Q: How does a binder grip a surface where hydrophobic side chains lie among charged ones? It has to cover the former without leaving the latter deprived of both water and partners. The target is glutaredoxin 2 from Nitrosomonas, and the binder is a nanobody.

Target: MNNRAELRKLIVYGREGCHLCEDMIASLGDLQKEFRFEFVVINIDKDENLTRLYNERVPVLFAVKEKKELCHYFLDLEAFNAYLA

Starting nanobody: ELQLVESGGGLVQAGGSLTVSCAASGSTLNILAMGWSRQAPGKERELVAEIFQGGLILYADTVKGRFTISRDNAKNTLYLQMNSLKPEDTAMYYCAATKRYPGTYDVRTYWGQGTQVTVSG

The predicted pose of the binder on its target:
């Protein structure tokens, strides 16, 4: 039993013109119909440190509170479900 | 190695304002987030505010509207402006920075030694 009062928050690190990023964002939007969480999209090209870290890895799904990467490139539903469980 | 040094704590009357600062030095590349947590005697440490690289800012519900976090990237300094202070805000305030390990995508959080804020009322 999970006694959380606040919504879980995720970050998608991505960039404009990224097919995989668009796919992950769309999938997360659909999952919000079934699961309670928030996510924000951060464009790594607006920040030199984020570009350095993620240039070859986007999209990255990042758990904000846990400060942990859940998956990259493709949404990993097992990791996502385990995170929300 | 990354070092965090807090300053600006002190004694303030209820309703007053105070700014605490955190200077980051040493290995400051690849910082993903910086934030403030606080711990009162006999209580668990709690997140107060956090700013992520890319602009996401989070606040604890107990401080929303009263506290403002900001960062000066040129000085590698994190600030917390605290307004409308209450006795319940009395705590040791710790600066934290979350940094990615070189060569991996895992993260590590570094902590300062803290600065005491005491609100009398």
């Amino acid at each position: 039993m999970n006694n959380r009062a606040e919504l879980r928050k995720l970050i998608v690190y991505g960039r404009e013109g990224c097919h995989l990023c668009e796919d992950m964002i769309a999938s997360l939007g659909d999952l919000q119909k079934e699961f309670r969480f928030e996510f924000v999209v951060i464009n790594i090209d607006k920040d030199e440190n984020l570009t350095r870290l993620y240039n070859e890895r986007v999209p990255v799904l990042f758990a904000v509170k846990e400060k942990k990467e859940l998956c990259h490139y493709f949404l990993d539903l097992e990791a996502f479900n385990a995170y929300l469980a | 190695e990354l070092q965090l040094v807090e300053s600006g704590g002190g004694l303030v009357q209820a309703g007053g304002s105070l700014t605490v600062s955190c200077a980051a030095s040493g290995s400051t590349l690849n910082i993903l987030a910086m934030g403030w947590s606080r711990q009162a005697p006999g209580k668990e440490r709690e997140l107060v505010a956090e700013i992520f690289q890319g602009g996401l800012i989070l606040y604890a519900d107990t401080v929303k509207g009263r506290f403002t976090i900001s960062r000066d990237n040129a000085k590698n300094t994190l600030y917390l402006q605290m307004n409308s202070l209450k006795p319940e805000d009395t705590a040791m305030y710790y600066c934290a920075a979350t940094k990615r390990y070189p060569g991996t995508y895992d993260v590590r959080t570094y902590w300062g030694q803290g600065t005491q804020v005491t609100v009398s009322g």

A: All the structures and binding effects here are computed, not measured. Numbering runs sequentially along each chain, not by an antibody scheme. Each mutant is made from, and compared with, the best nanobody so far, called the template.

Q: Is there any binding benefit from Ala33Ile in CDR1?

A: No predicted benefit, and no harm. Alanine only grazes target Lys67, whereas isoleucine rests against it, but that contact seems to add little. The template stays.

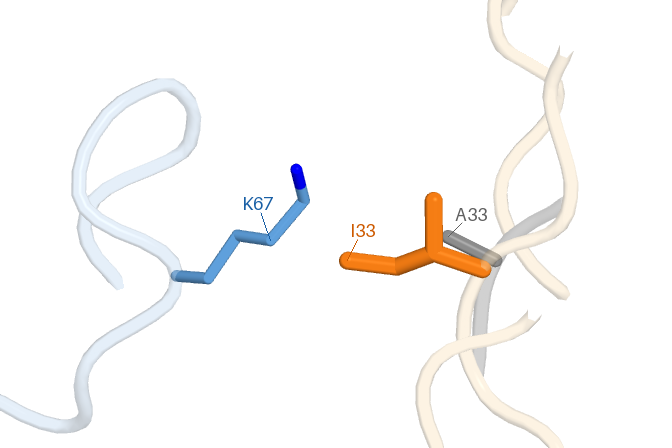
Ala33Ile beside target Lys67, with the old side chain gray, the new one orange and target residues blue. In every panel, a dashed line is a polar contact in that particular model; the text goes by what most predictions agree on, which may be fewer bonds.

Q: Is the mutant with Leu32Gly in CDR1 and Arg100Gly in CDR3 a poorer binder?

A: Yes, it is predicted to be far poorer. Leu32 normally nestles against target Leu53, Tyr54 and Phe62, while Arg100 touches the first two and hydrogen-bonds to Tyr54. Without these side chains the nanobody cannot be placed reliably, though either loss could be responsible.

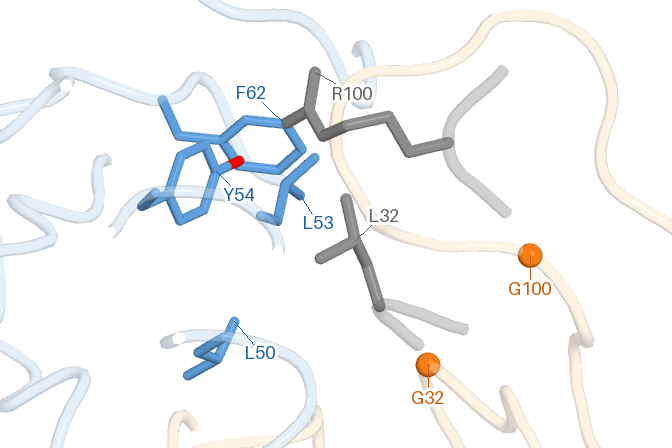
Leu32Gly and Arg100Gly near target Leu53, Tyr54 and Phe62.

Q: Which describes the mutant with Leu29Asp, Glu50Tyr and Thr98Trp, one in each CDR: stronger or weaker?

A: Much weaker in the model, with no dependable pose. Leu29 hardly reaches the target, but Glu50 forms a salt bridge with target Lys67, and Thr98 leans on that lysine. Replacing both with large rings may sacrifice the charge pairing and crowd the site.

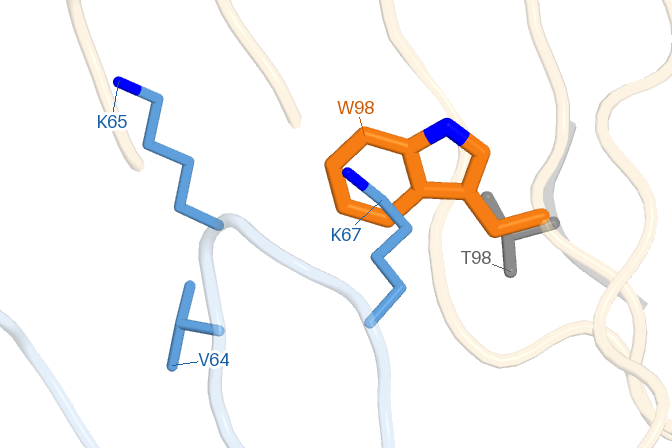
Thr98Trp, laid onto the template's pose, near target Val64, Lys65 and Lys67.

Q: Which way does binding move with Phe52Met in CDR2 plus Thr98Gln?

A: Sharply downward, by prediction. Phe52 covers target Ile11 and Val64, and flexible methionine may be a poor stand-in for its flat ring. However, the threonine beside target Lys67 changes too, and the mutant's contacts are uncertain.

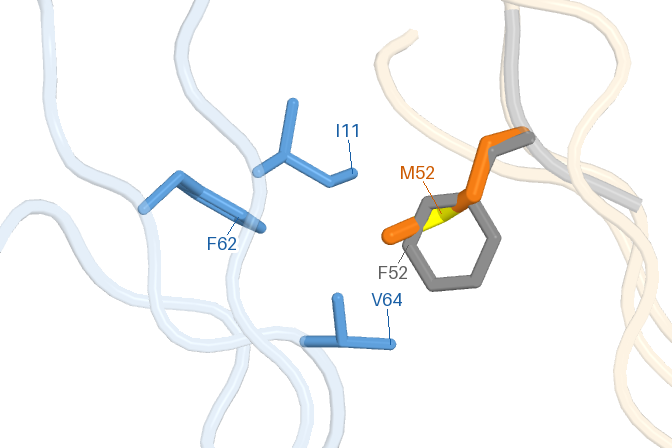
Phe52Met near target Ile11, Phe62 and Val64.

Q: What do Leu32Asp and Phe52Leu do to binding?

A: They are expected to impair it severely, and no clear pose emerges. Aspartate would bring a charge to the greasy patch of target Leu53, Tyr54 and Phe62, while leucine offers target Ile11 and Val64 less surface than phenylalanine. Both may contribute.

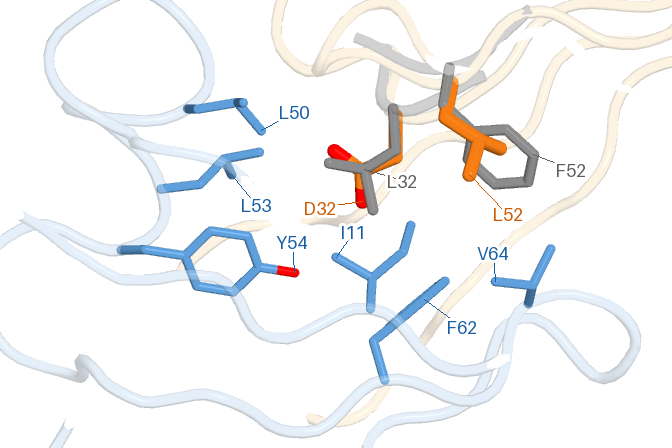
Leu32Asp and Phe52Leu, laid onto the template's pose, near target Ile11, Leu53, Tyr54, Phe62 and Val64.

Q: Does Tyr105Lys in CDR3 bring any benefit?

A: Yes, a predicted benefit, and this mutant becomes the template. The tyrosine lies against target Arg57, whereas the lysine lies against target Glu69. Shedding the bulky ring or changing partners may help, even though Phe52 loses its packing with target Ile11, as does Val107 with target Lys67.

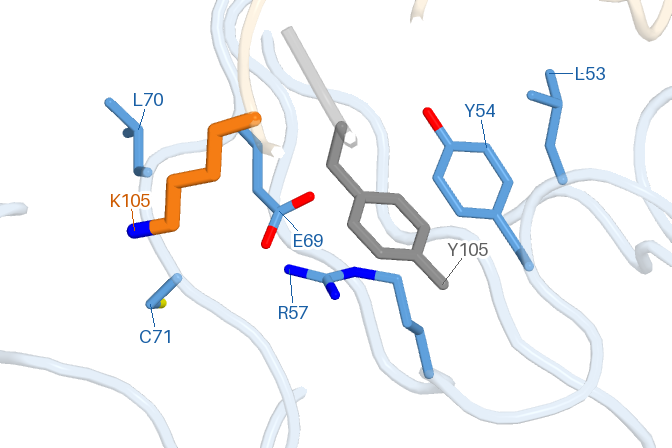
Tyr105Lys near target Arg57 and Glu69.

Q: Is Asn30Met, in CDR1, a poorer binder than this template?

A: Yes, it is modelled as poorer. Asn30 sits against target Leu53, which might seem a good neighbor for methionine. The mutant has no trustworthy pose, so its contacts cannot explain the loss.

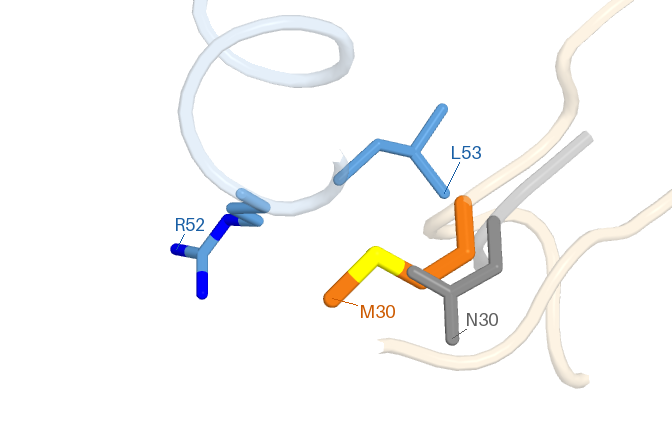
Asn30Met beside target Arg52 and Leu53.

Q: Do Gln53Ser and Leu58Val, both in CDR2, make a stronger binder or a weaker one?

A: A much stronger one by prediction, and both are carried forward. Gln53 hydrogen-bonds to target Asp47 and touches target Asn49 and Leu50. Serine keeps only the Leu50 contact, but the backbone of binder Gly54 now bonds to Asp47, perhaps because a shorter neighbor lets the loop settle closer. Val58 largely withdraws from target Lys9 and Val64, which leucine contacts. Neither substitution can be credited alone.

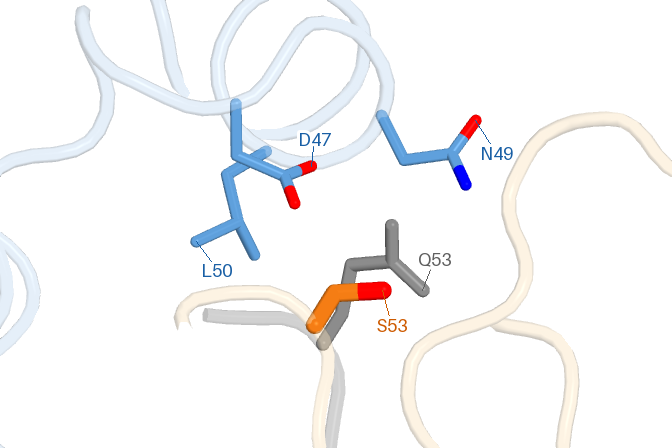
Gln53Ser near target Asp47, Asn49 and Leu50.

Q: In which direction do Glu50Asp and Gly54Tyr take binding?

A: Predicted binding falls steeply. Asp50 keeps the salt bridge to target Lys67. The new tyrosine reaches target Ile42 and Lys46, but glycine's backbone bond to target Asp47 disappears. Glycine may permit a loop shape that larger residues resist, although the shortened acid could also matter.

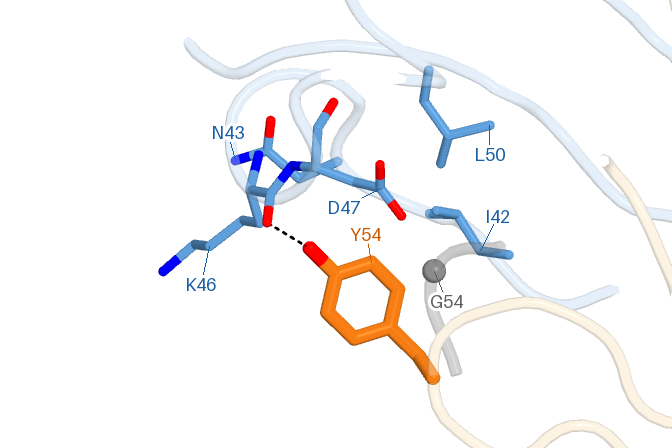
Gly54Tyr near target Ile42, Lys46 and Asp47.

Q: What is the effect of Lys105Ser with Val107Thr?

A: Computed binding is about unchanged, so the template stays. Serine still touches target Glu69, suggesting that a positive charge is unnecessary there. Threonine, like valine, only brushes target Lys67.

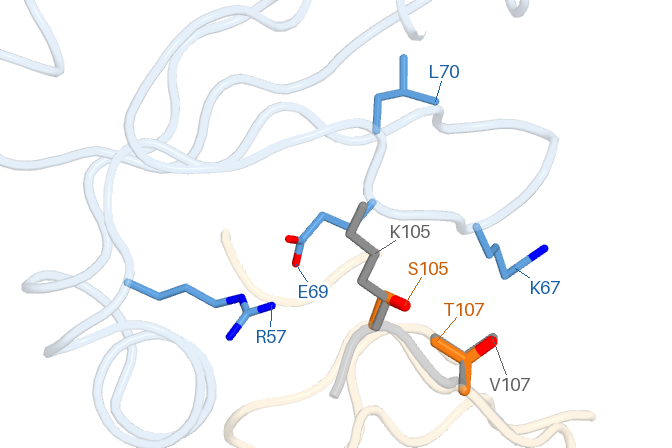
Lys105Ser and Val107Thr near target Lys67 and Glu69.

Q: Is anything gained from Phe52Leu with Gly54Thr?

A: Nothing; the pair is a large predicted liability. It alters both the ring on target Val64 and the glycine bonded to target Asp47. With no reliable pose, the two effects cannot be separated.

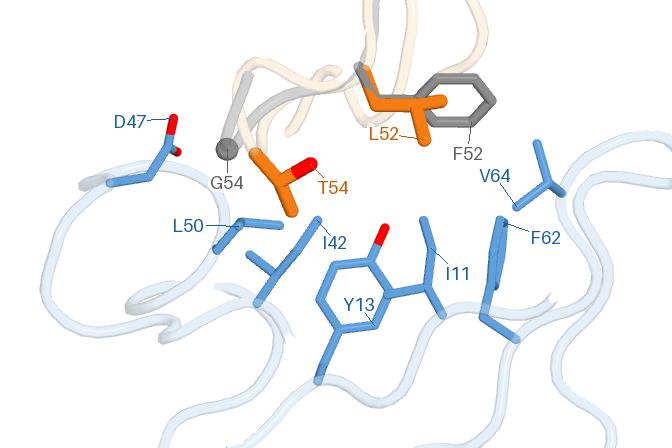
Phe52Leu and Gly54Thr, laid onto the template's pose, near target Ile11, Asp47 and Val64.

Q: Does combining Arg100Gly, Lys105Ser and Val107Thr give a poorer binder?

A: No, a far better one in the predictions, and all three enter the template. Arg100 touches target Leu53, hydrogen-bonds to target Tyr54 and pairs with target Glu69, but it also sits near the like charge of target Arg57. Glycine gives up nearly all of this. Now binder Gly103 bonds through its backbone to Arg57, Thr107 bonds to the backbone of target Lys67, and Phe52 regains target Ile11, while Ser105 stays against Glu69.

Since the other two substitutions are neutral without it, Arg100Gly appears decisive in this setting, plausibly by relieving repulsion and letting CDR3 settle. That also casts suspicion on Leu32Gly in the earlier double glycine mutant.

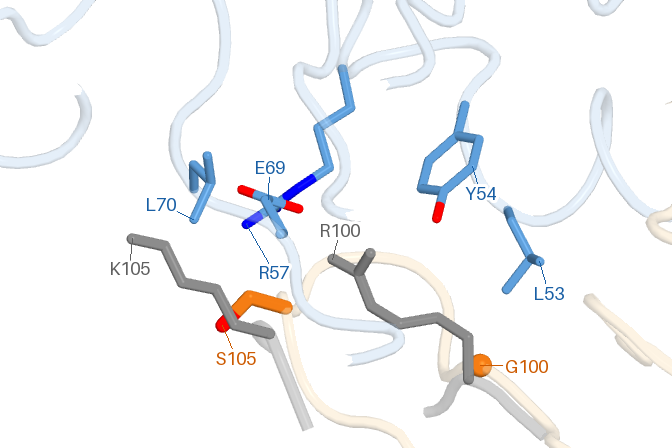
Arg100Gly and Lys105Ser near target Tyr54, Arg57 and Glu69.

Q: Is the mutant with Ala33Asp and Thr107Gln stronger or weaker?

A: Far weaker, as modelled. Asp33 gains a salt bridge to target Lys67, but Gln107 loses threonine's bond to that residue's backbone and finds no lasting partner. The nanobody shifts, parting Asn30 from target Arg52 and Leu53, and Phe52 from target Ile11. The added charge pair apparently cannot compensate.

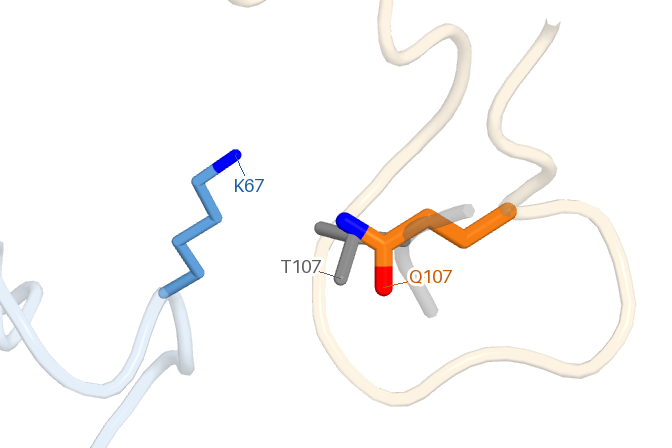
Thr107Gln beside target Lys67.

Q: Which way does Ser53Arg move binding?

A: Downward, in the prediction. Arginine keeps serine's contact with target Leu50, reaches target Asn49 and forms a salt bridge with target Asp47. Yet hydrogen bonds from binder Asn30, Ile31 and Gly54 to target Arg52, Asn49 and Asp47, respectively, are lost. A long side chain here may hold the loops away.

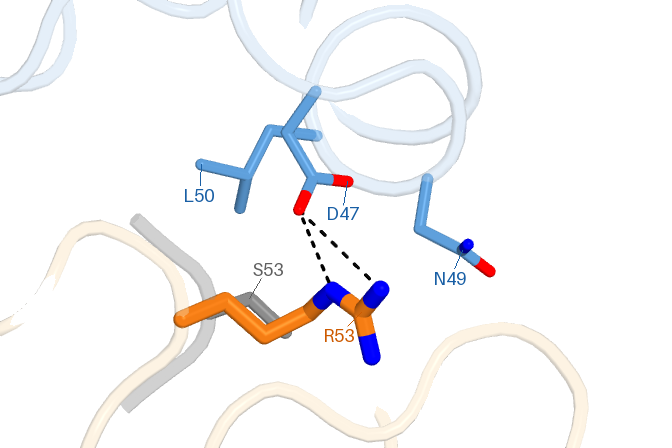
Ser53Arg near target Asp47, Asn49 and Leu50.

Q: What do Glu50Asp, Phe52Val and Gly54Leu do together?

A: They impair predicted binding. Asp50 retains the salt bridge with target Lys67 but not the packing. Val52 keeps target Val64 while losing target Ile11 and Lys67. Leu54 trades glycine's backbone bond for contact with target Ile42, Asp47 and Leu50. Gains elsewhere, including a bond from Ser53 to target Tyr13, seem insufficient.

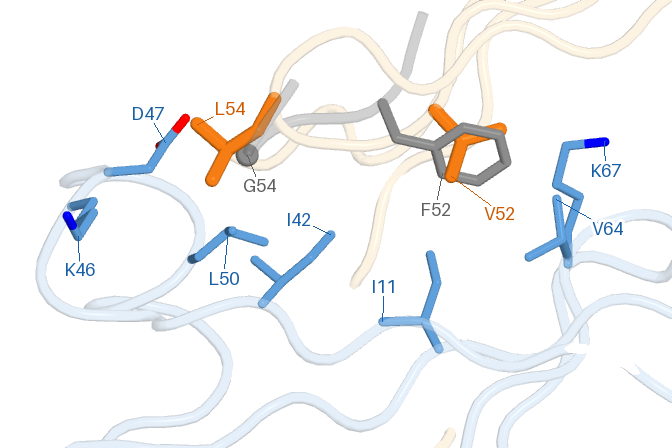
Phe52Val and Gly54Leu near target Ile11, Ile42, Asp47 and Val64.

Q: Is there any benefit from Thr107Pro?

A: None; it is a predicted liability. Proline has neither a hydroxyl nor a backbone NH to donate, and the bond to the backbone of target Lys67 vanishes. So does the bond from Gly103 to target Arg57, suggesting a disturbance along CDR3.

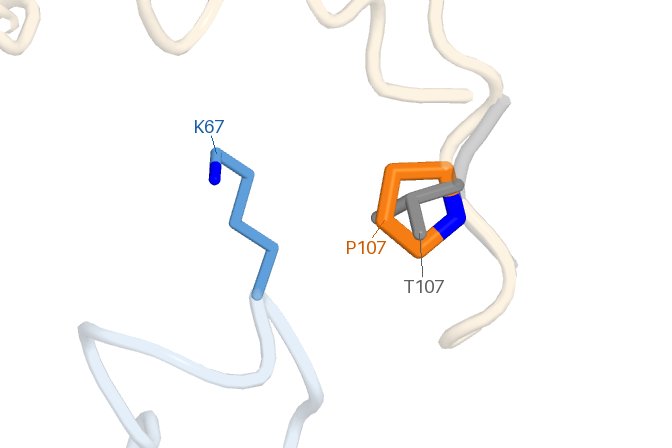
Thr107Pro beside target Lys67.

Q: Is Leu32Tyr a poorer binder than the template?

A: Yes, it is computed to be far poorer. Leucine fits against target Leu53, Tyr54 and Phe62, whereas tyrosine, probably too bulky or polar, holds no stable contact. The pose shifts, costing Phe52 its contact with target Ile11, and target Lys67 loses both its packing with Glu50 and its bond with Thr107.

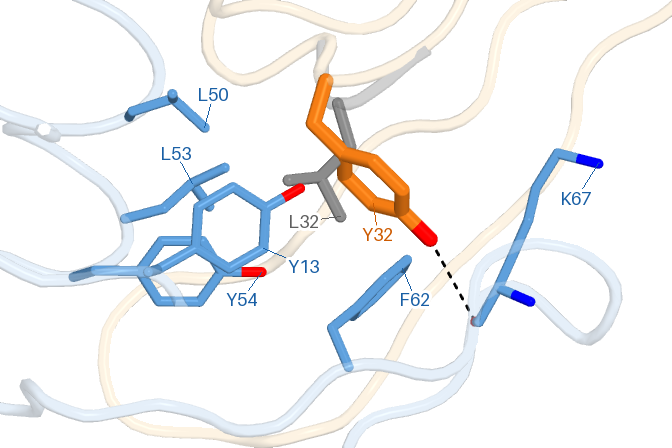
Leu32Tyr near target Leu53, Tyr54 and Phe62.

Q: Which design ranks best overall?

A: The one carrying Gln53Ser, Leu58Val, Arg100Gly, Tyr105Ser and Val107Thr. It is predicted to bind far better than the start, with a confidently modelled interface.

Final nanobody: ELQLVESGGGLVQAGGSLTVSCAASGSTLNILAMGWSRQAPGKERELVAEIFSGGLIVYADTVKGRFTISRDNAKNTLYLQMNSLKPEDTAMYYCAATKGYPGTSDTRTYWGQGTQVTVSG

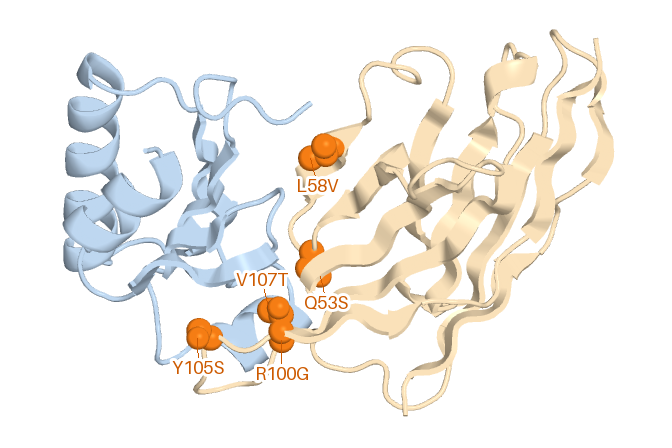
The final complex, with the target pale blue, the binder pale orange and side chains that differ from the start as orange spheres.

Q: What does this target want from a binder?

A: The predictions favor hydrophobic anchors of matching size: Leu32 against target Leu53, Tyr54 and Phe62, and Phe52, alongside Leu56, against target Ile11 and Val64. Around target Lys67, they favor Glu50 to pair with its charge and Thr107 to bond with its backbone.

Elsewhere they favor small residues, namely Ser53, Gly54 and Gly100, which appear to let the binder's backbone reach target Asp47 and Arg57. Binder position 105 accepts serine or lysine. They argue against replacing the anchors, adding bulk at binder positions 53 and 54, keeping arginine near target Arg57, or gaining a salt bridge at the expense of backbone hydrogen bonds.